# Designing a nanobody against a Fusobacterium toxin domain

The target is a bacterial toxin 50 domain-containing protein from Fusobacterium necrophorum.

Target sequence: METARNILNDFQNTGEKIERDEKIIKEIVDTQGKYIGIYINEKGERSVTSRFTIHYDSKGTAHIVPANPRP

Starting nanobody, numbered sequentially along the chain: QVQLQESGGGLVQAGGSLRLSCATSTHLSSLSLVAWFRQAPGKEREFVAVLLVDGGSTDYANSVKNRFTISRDNAKNTVYLQMNSLKPEDTAVYYCAADRKSDGDIYSIDDLNWGQGTQVTVSS

Structure prediction before any mutation:
């Protein structure tokens, strides 16, 4: 989806990075309302968010999902 | 095309309250979300609040949490922004925006339907 690529391009390296084995595996970015997502918690409850998680894989690709608006 | 019209702006002293209205041209159930943004002179438009129509969940910018409340009246096809404990830094043109229901779960603000805005001025 072009929207996910735009979030990556605009917000990559602006957020909180999380490491495992000395590699960054995900990054949580706040788009400040430029993008709005629907976050679903572990109970299945839906909420709106402007925060997103960028998941980095070992092949150099990334995918983006909405993140908890109130961590 | 969803048409939106804001109203309720005005001049208010710091510490005061205002309620903004966003009247929509369609039934609210046909929308996926309704949001409020604001723009102060010389600044970029910033997010204020959003309401997800299905389920009614909401979110707010940190600068307005616990002071502003987004709500709706389905019978009137209207979404509200209740603004309490207003500060001079809340002075801005306030815009509502909405999108129709879609199959996506991520929205760009550039693709929303926007109202014309209503001026809120908070004096010290």
């Amino acid at each position: 989806m072009e929207t996910a690529r735009n979030i990556l391009n605009d917000f990559q390296n602006t957020g909180e990075k999380i490491e495992r084995d000395e590699k960054i595996i995900k990054e949580i970015v706040d788009t400040q309302g430029k993008y709005i997502g629907i976050y679903i918690n572990e109970k299945g409850e839906r909420s709106v968010t402007s925060r997103f998680t960028i998941h980095y894989d070992s092949k150099g690709t990334a995918h983006i999902v909405p993140a908890n608006p109130r961590p | 095309q969803v048409q939106l019209q804001e109203s309720g702006g005005g001049l208010v002293q710091a510490g005061g309250s205002l309620r903004l209205s966003c009247a929509t041209s369609t039934h609210l159930s046909s929308l996926s979300l309704v949001a409020w943004f604001r723009q102060a002179p010389g600044k970029e438009r910033e997010f204020v609040a959003v309401l997800l129509v299905d389920g009614g969940s909401t979110d707010y910018a940190n600068s307005v949490k616990n002071r502003f409340t987004i709500s709706r009246d389905n019978a009137k096809n209207t979404v509200y922004l209740q603004m309490n404990s207003l500060k001079p830094e809340d002075t801005a043109v306030y815009y509502c925006a909405a999108d129709r229901k879609s199959d996506g779960d991520i929205y760009s603000i550039d693709d929303l339907n926007w109202g014309q805005g209503t001026q809120v001025t908070v004096s010290s």

Every structure and outcome here is a model's prediction, plausible but not checked by experiment.

1. What does S57Y do in CDR2? Ser57 has no contacts to speak of, since the starting nanobody cannot be placed reliably on the target. With tyrosine, the design is more likely to bind, by the model. Tyr57 rests against target Ile38 and Arg46 and hydrogen-bonds to the backbone of Arg46 and Ser47. The ring probably supplies an anchoring surface that serine lacks. This design becomes the template for further changes.

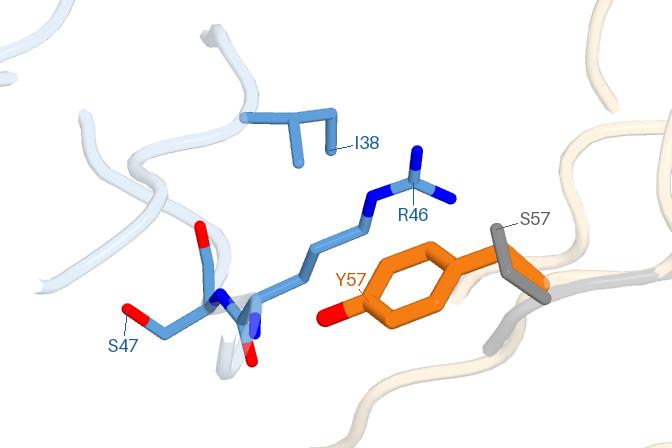
S57Y near target Ile38, Arg46 and Ser47, with the old binder laid onto the new pose, the old side chain gray, the new one orange and target residues blue. Only one of the repeated predictions is pictured each time, with dashes for its possible hydrogen bonds; some don't hold up in repeat predictions, and the text doesn't count them.

2. How does I106M fare in CDR3, where Ile106 touches target Thr3, Tyr35 and Phe52? The change is predicted to stabilize the complex and is kept. Met106 lies against target Ala4, Phe52, Ile64 and Pro66, and binder Asp105 gains a backbone hydrogen bond with target Ile38. A longer, unbranched side chain may fit this hydrophobic patch better and let the loop settle.

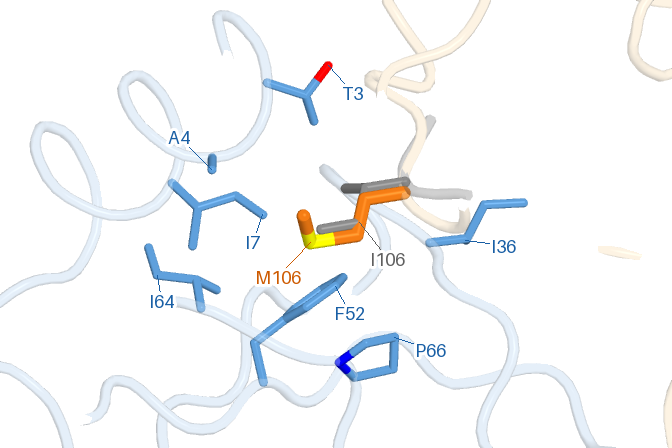
I106M among target Thr3, Ala4, Phe52, Ile64 and Pro66.

3. What comes of V50L+Y57E? Val50 grazes target Val48, while Tyr57 contacts target Ile38, Arg46 and Ser47. By the model, this variant is less likely to bind, so the template stands. Leu50 sits more firmly on Val48. Glu57 forms a salt bridge with Arg46 but loses the Ile38 contact and the hydrogen bonds to the backbone. The charge pair may not repay the loss of the ring, though the leucine could also be responsible.

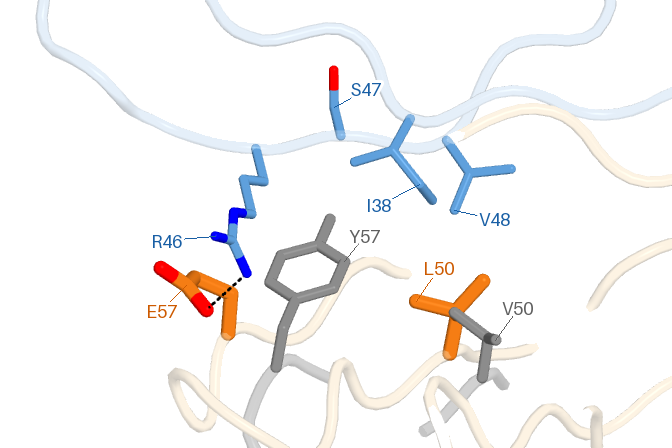
V50L+Y57E beside target Ile38, Arg46, Ser47 and Val48.

4. Does I109V matter? Ile109, in CDR3, shares a backbone hydrogen bond with target Lys34 and leans on Lys34 and Ile36. Valine makes binding more likely in the model and joins the template. It keeps those contacts and adds target Tyr35, while binder Asp59 leaves target Val48. The shorter side chain may sit more easily against the target strand.

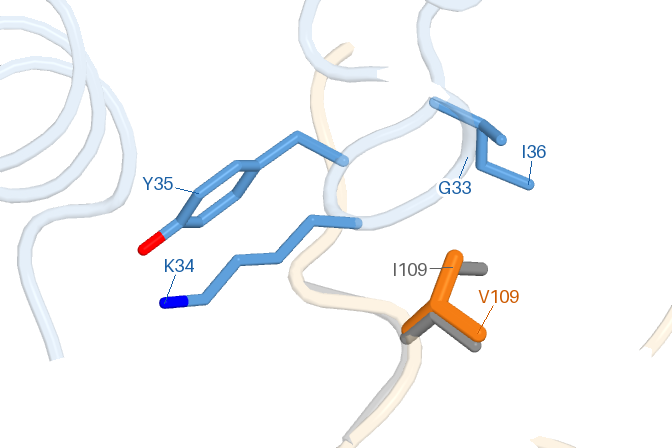
I109V alongside target Lys34, Tyr35 and Ile36.

5. What happens with Y107I+S108D? Tyr107 lies on target Ile36 and pairs with its backbone, and Ser108 touches target Tyr35. Together the changes are predicted to stabilize the complex, and both are carried forward. Those contacts persist, and binder Asp108 and Asp110 each gain a salt bridge to target Lys34. Binder Leu33 also reaches Ile36, while Asp105 and Met106 lose touch with target Pro66 and Ala4, respectively. Charge pairing is a plausible cause, but this trial cannot divide the credit.

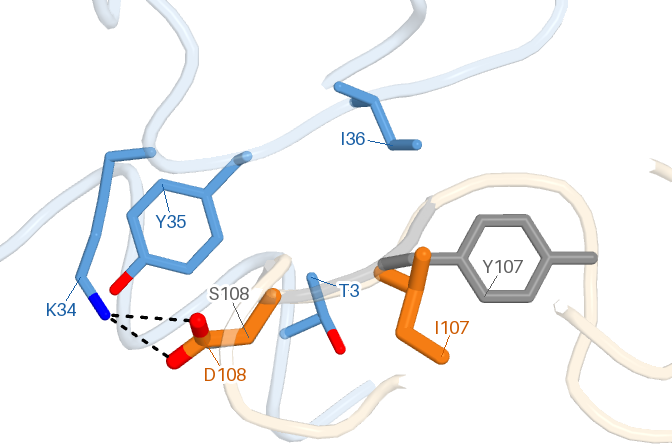
Y107I+S108D next to target Lys34, Tyr35 and Ile36.

6. What is the effect of L33Y in CDR1, where Leu33 meets target Ile36? Tyrosine is predicted to destabilize the complex and is dropped. It reaches target Ile36, Ile38 and Val48, but binder Leu52 loses its hold on target Ile38, Ser47 and Val48. The ring seems to displace a neighbor that already covers this surface.

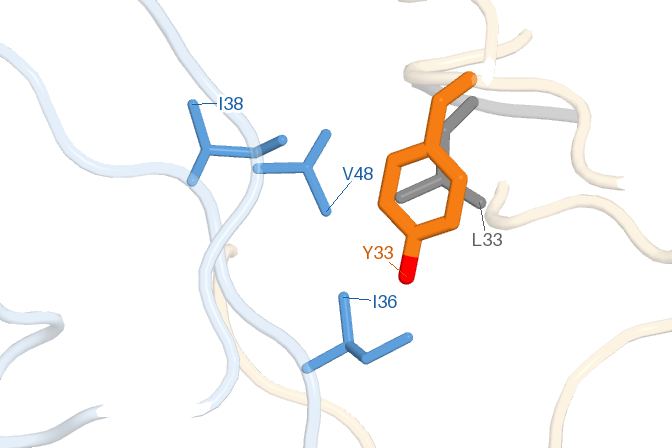
L33Y with target Ile36, Ile38 and Val48.

7. How does D105G play out, given that Asp105 hydrogen-bonds to target Ile38 through its backbone? The variant is far less likely to bind, by the model, and Asp105 stays. Gly105 lacks that bond and only brushes target Ile36, Gly37 and Ile38, while contacts shift elsewhere in the binder. Aspartate may help hold the loop in a shape that allows backbone pairing.

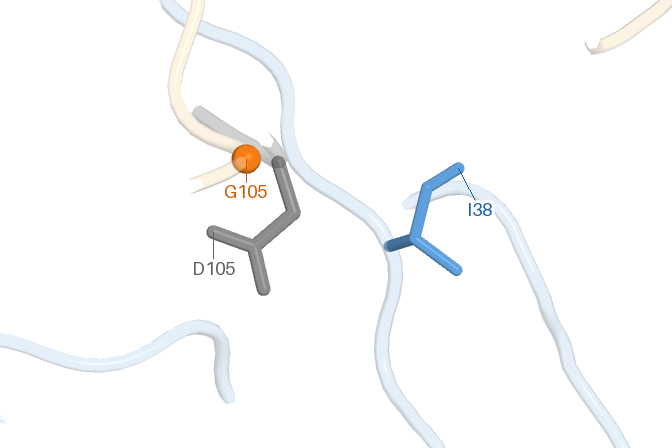
D105G near target Ile38.

8. What follows from D108F? Asp108 forms a salt bridge with target Lys34 and touches Tyr35. The model predicts a strongly destabilized complex, leaving the template as it is. Phe108 contacts both target residues but cannot pair with the lysine's charge, and binder Leu33 and Leu52 lose contacts too. The negative charge appears to count for more than nonpolar surface here.

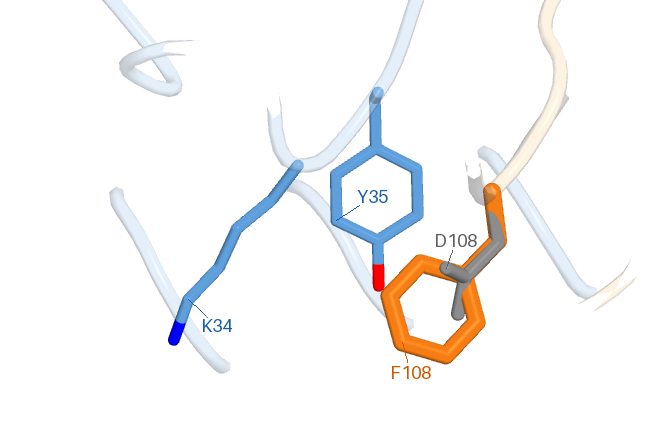
D108F beside target Lys34 and Tyr35.

9. Where does L52F+K101R lead? Leu52, in CDR2, covers target Ile38, Arg46, Ser47 and Val48, whereas Lys101, in CDR3, has no lasting contact. The design is about as likely to bind as before, by the model, and neither change is adopted. Phe52 of the binder keeps these contacts except Val48, and Arg101 also stays clear of the target. Binder Tyr57 trades target Ser47 and Val48 for Glu45, and other gains and losses may roughly cancel.

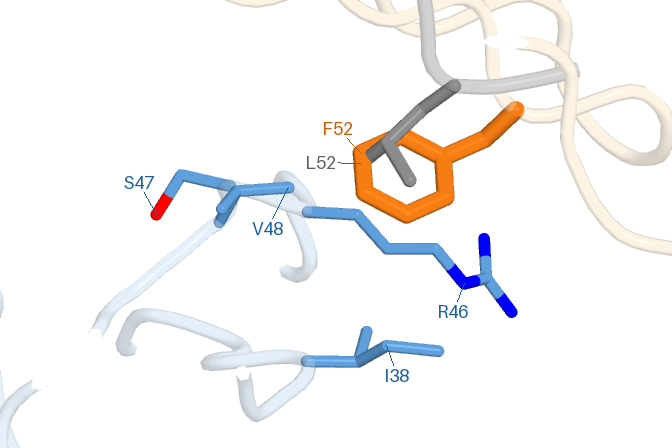
L52F with target Ile38, Arg46, Ser47 and Val48.

10. What does D110Y do at a position that forms a salt bridge with target Lys34? Binding becomes less likely in the model, so Asp110 remains. Tyr110 finds no steady partner, and binder Asp108 loses its own bridge to Lys34. The two aspartates may work together to hold the lysine in place.

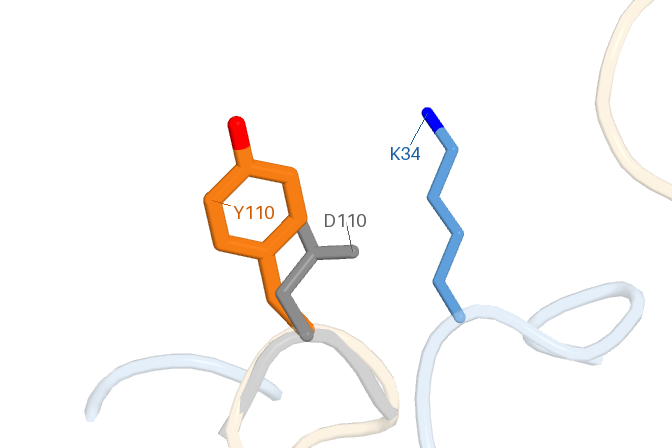
D110Y near target Lys34.

11. How does L52R compare with the leucine that spans target Ile38, Arg46, Ser47 and Val48? Arginine is predicted to destabilize the complex greatly and is set aside. Arg52 keeps only the Ile38 contact, and binder Tyr57 shifts as well. A positive charge probably suits neither the nonpolar surface nor the nearby target Arg46.

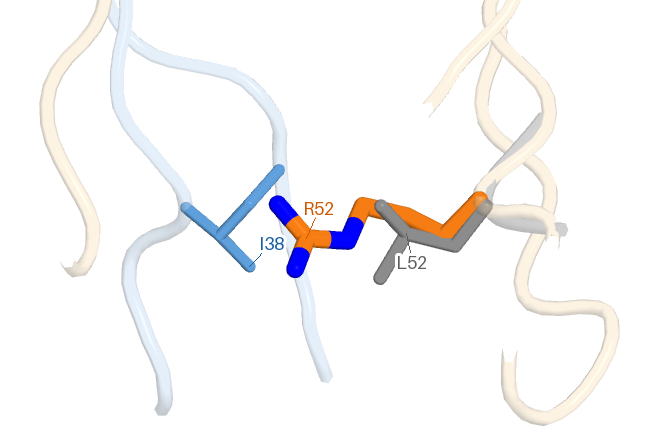
L52R near target Ile38, with the old binder laid onto the new pose.

12. What about V50L+Y57R? In the current template, Val50 touches target Val48, and Tyr57 now lies across target Ser47 and Val48. The model finds the new design less likely to bind, and the template is unchanged. Leu50 keeps the Val48 contact, but Arg57 merely skims target Glu45 and Arg46. Losing the ring is again a plausible cause, although V50L accompanies both charged replacements and clouds the comparison.

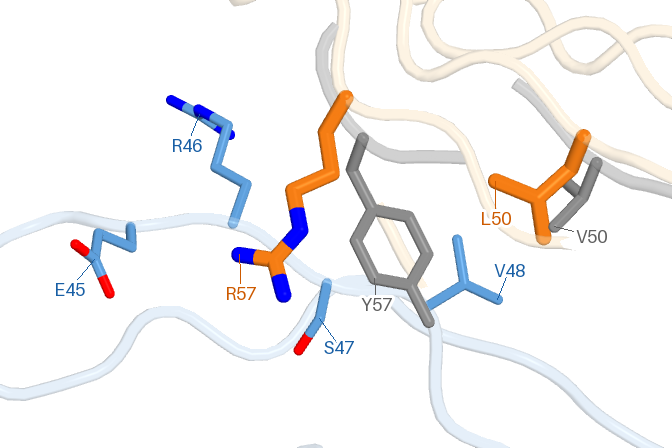
V50L+Y57R around target Glu45, Arg46, Ser47 and Val48.

13. Does Y57F alter anything, with Tyr57 resting on target Ser47 and Val48? Predicted stability is essentially unchanged, and the template keeps tyrosine. Phe57 touches the same residues, which suggests that the ring does the work in this pose and the hydroxyl adds little.

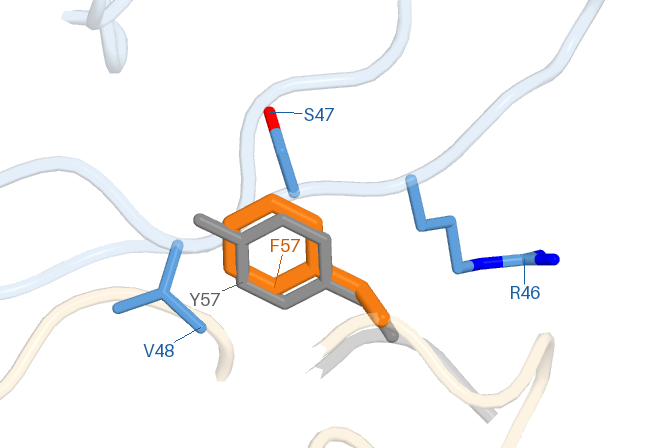
Y57F beside target Arg46, Ser47 and Val48.

14. What results from D105T, at the residue whose backbone pairs with target Ile38? The modelled complex is sharply destabilized, so the change is discarded. Thr105 loses the hydrogen bond and makes only glancing contact with target Ile36, Gly37, Ile38 and Pro66. Having a small polar side chain is apparently not enough, though the contacts do not show what aspartate's own side chain contributes.

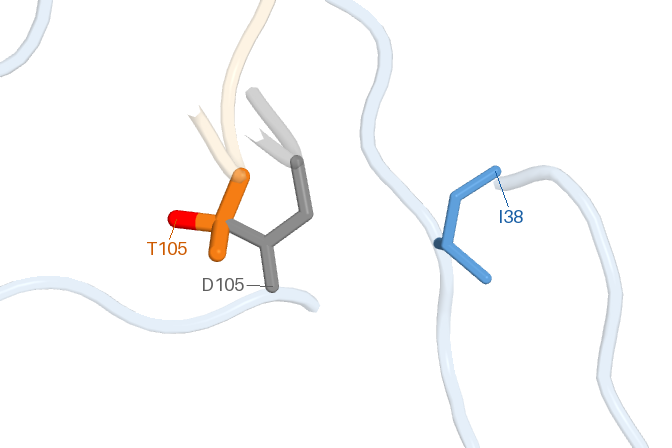
D105T near target Ile38.

15. How does D108V fare in place of the aspartate that meets target Lys34 and Tyr35? By the model, the design is much less likely to bind, and the template keeps Asp108. The variant has no reliable pose, so its contacts cannot be read. Like phenylalanine, valine removes the charge facing Lys34, which may explain both results.

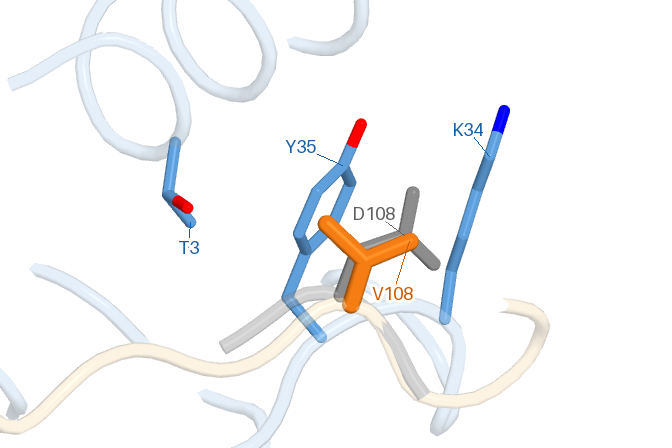
D108V with target Thr3, Lys34 and Tyr35.

16. What does D105P do where Asp105 makes its backbone hydrogen bond with target Ile38? Proline is predicted to destabilize the complex severely and is not kept. The bond disappears, Pro105 hardly reaches target Ile36 and Gly37, and binder Leu33 and Leu52 lose contacts. Proline has no backbone NH to donate, but glycine and threonine lose the bond too, so the shared cause may be a disturbed loop shape.

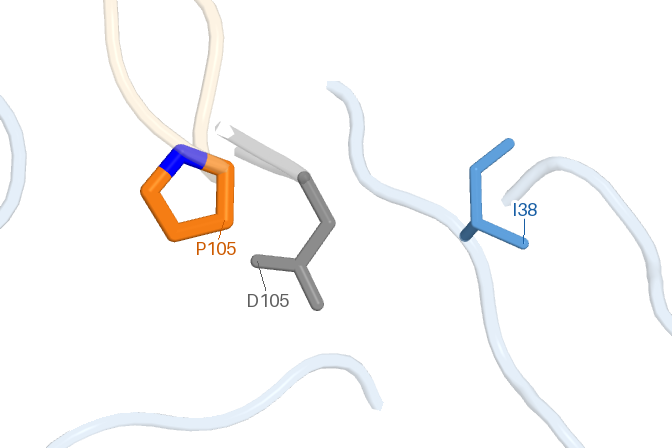
D105P near target Ile38.

The best design is the template from trial 5, carrying S57Y+I106M+Y107I+S108D+I109V. By the model, it is far more likely to bind than the starting nanobody, and its interface is predicted with confidence.

Final sequence: QVQLQESGGGLVQAGGSLRLSCATSTHLSSLSLVAWFRQAPGKEREFVAVLLVDGGYTDYANSVKNRFTISRDNAKNTVYLQMNSLKPEDTAVYYCAADRKSDGDMIDVDDLNWGQGTQVTVSS

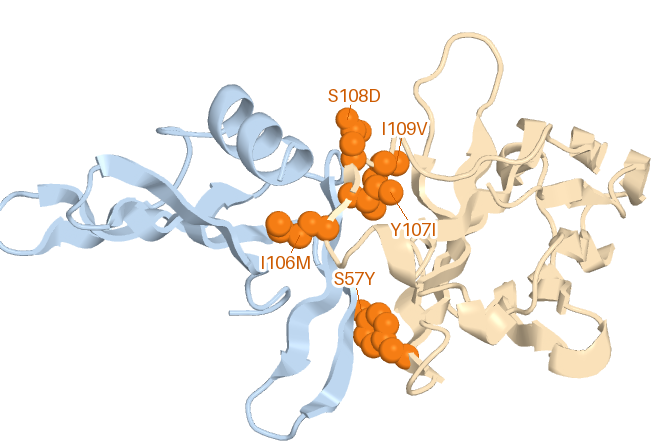
The whole final complex, with the target pale blue, the binder pale orange and side chains that differ from the start as orange spheres.

The predictions favor a CDR3 that runs along the target's Lys34 to Ile38 segment, with binder Asp105, Ile107 and Val109 making backbone hydrogen bonds to target Ile38, Ile36 and Lys34, respectively. Its side chains suit the surface on either side: Ile107 and Val109 cover target Ile36, and the flexible Met106 meets target Phe52, Ile64, Val65 and Pro66. Target Lys34 calls for negative charge, supplied by binder Asp108 and Asp110.

Around target Ile36, Ile38 and Arg46 to Val48, the model prefers uncharged side chains: binder Leu33, Val50 and Leu52, with either tyrosine or phenylalanine at 57. Phenylalanine at 52 also appears tolerable, though it is tried only with K101R.

The predictions argue most strongly against glycine, threonine or proline at binder position 105, nonpolar residues at 108 and arginine at 52. They also disfavor tyrosine at 33 or 110, and a charged residue at 57 combined with leucine at 50.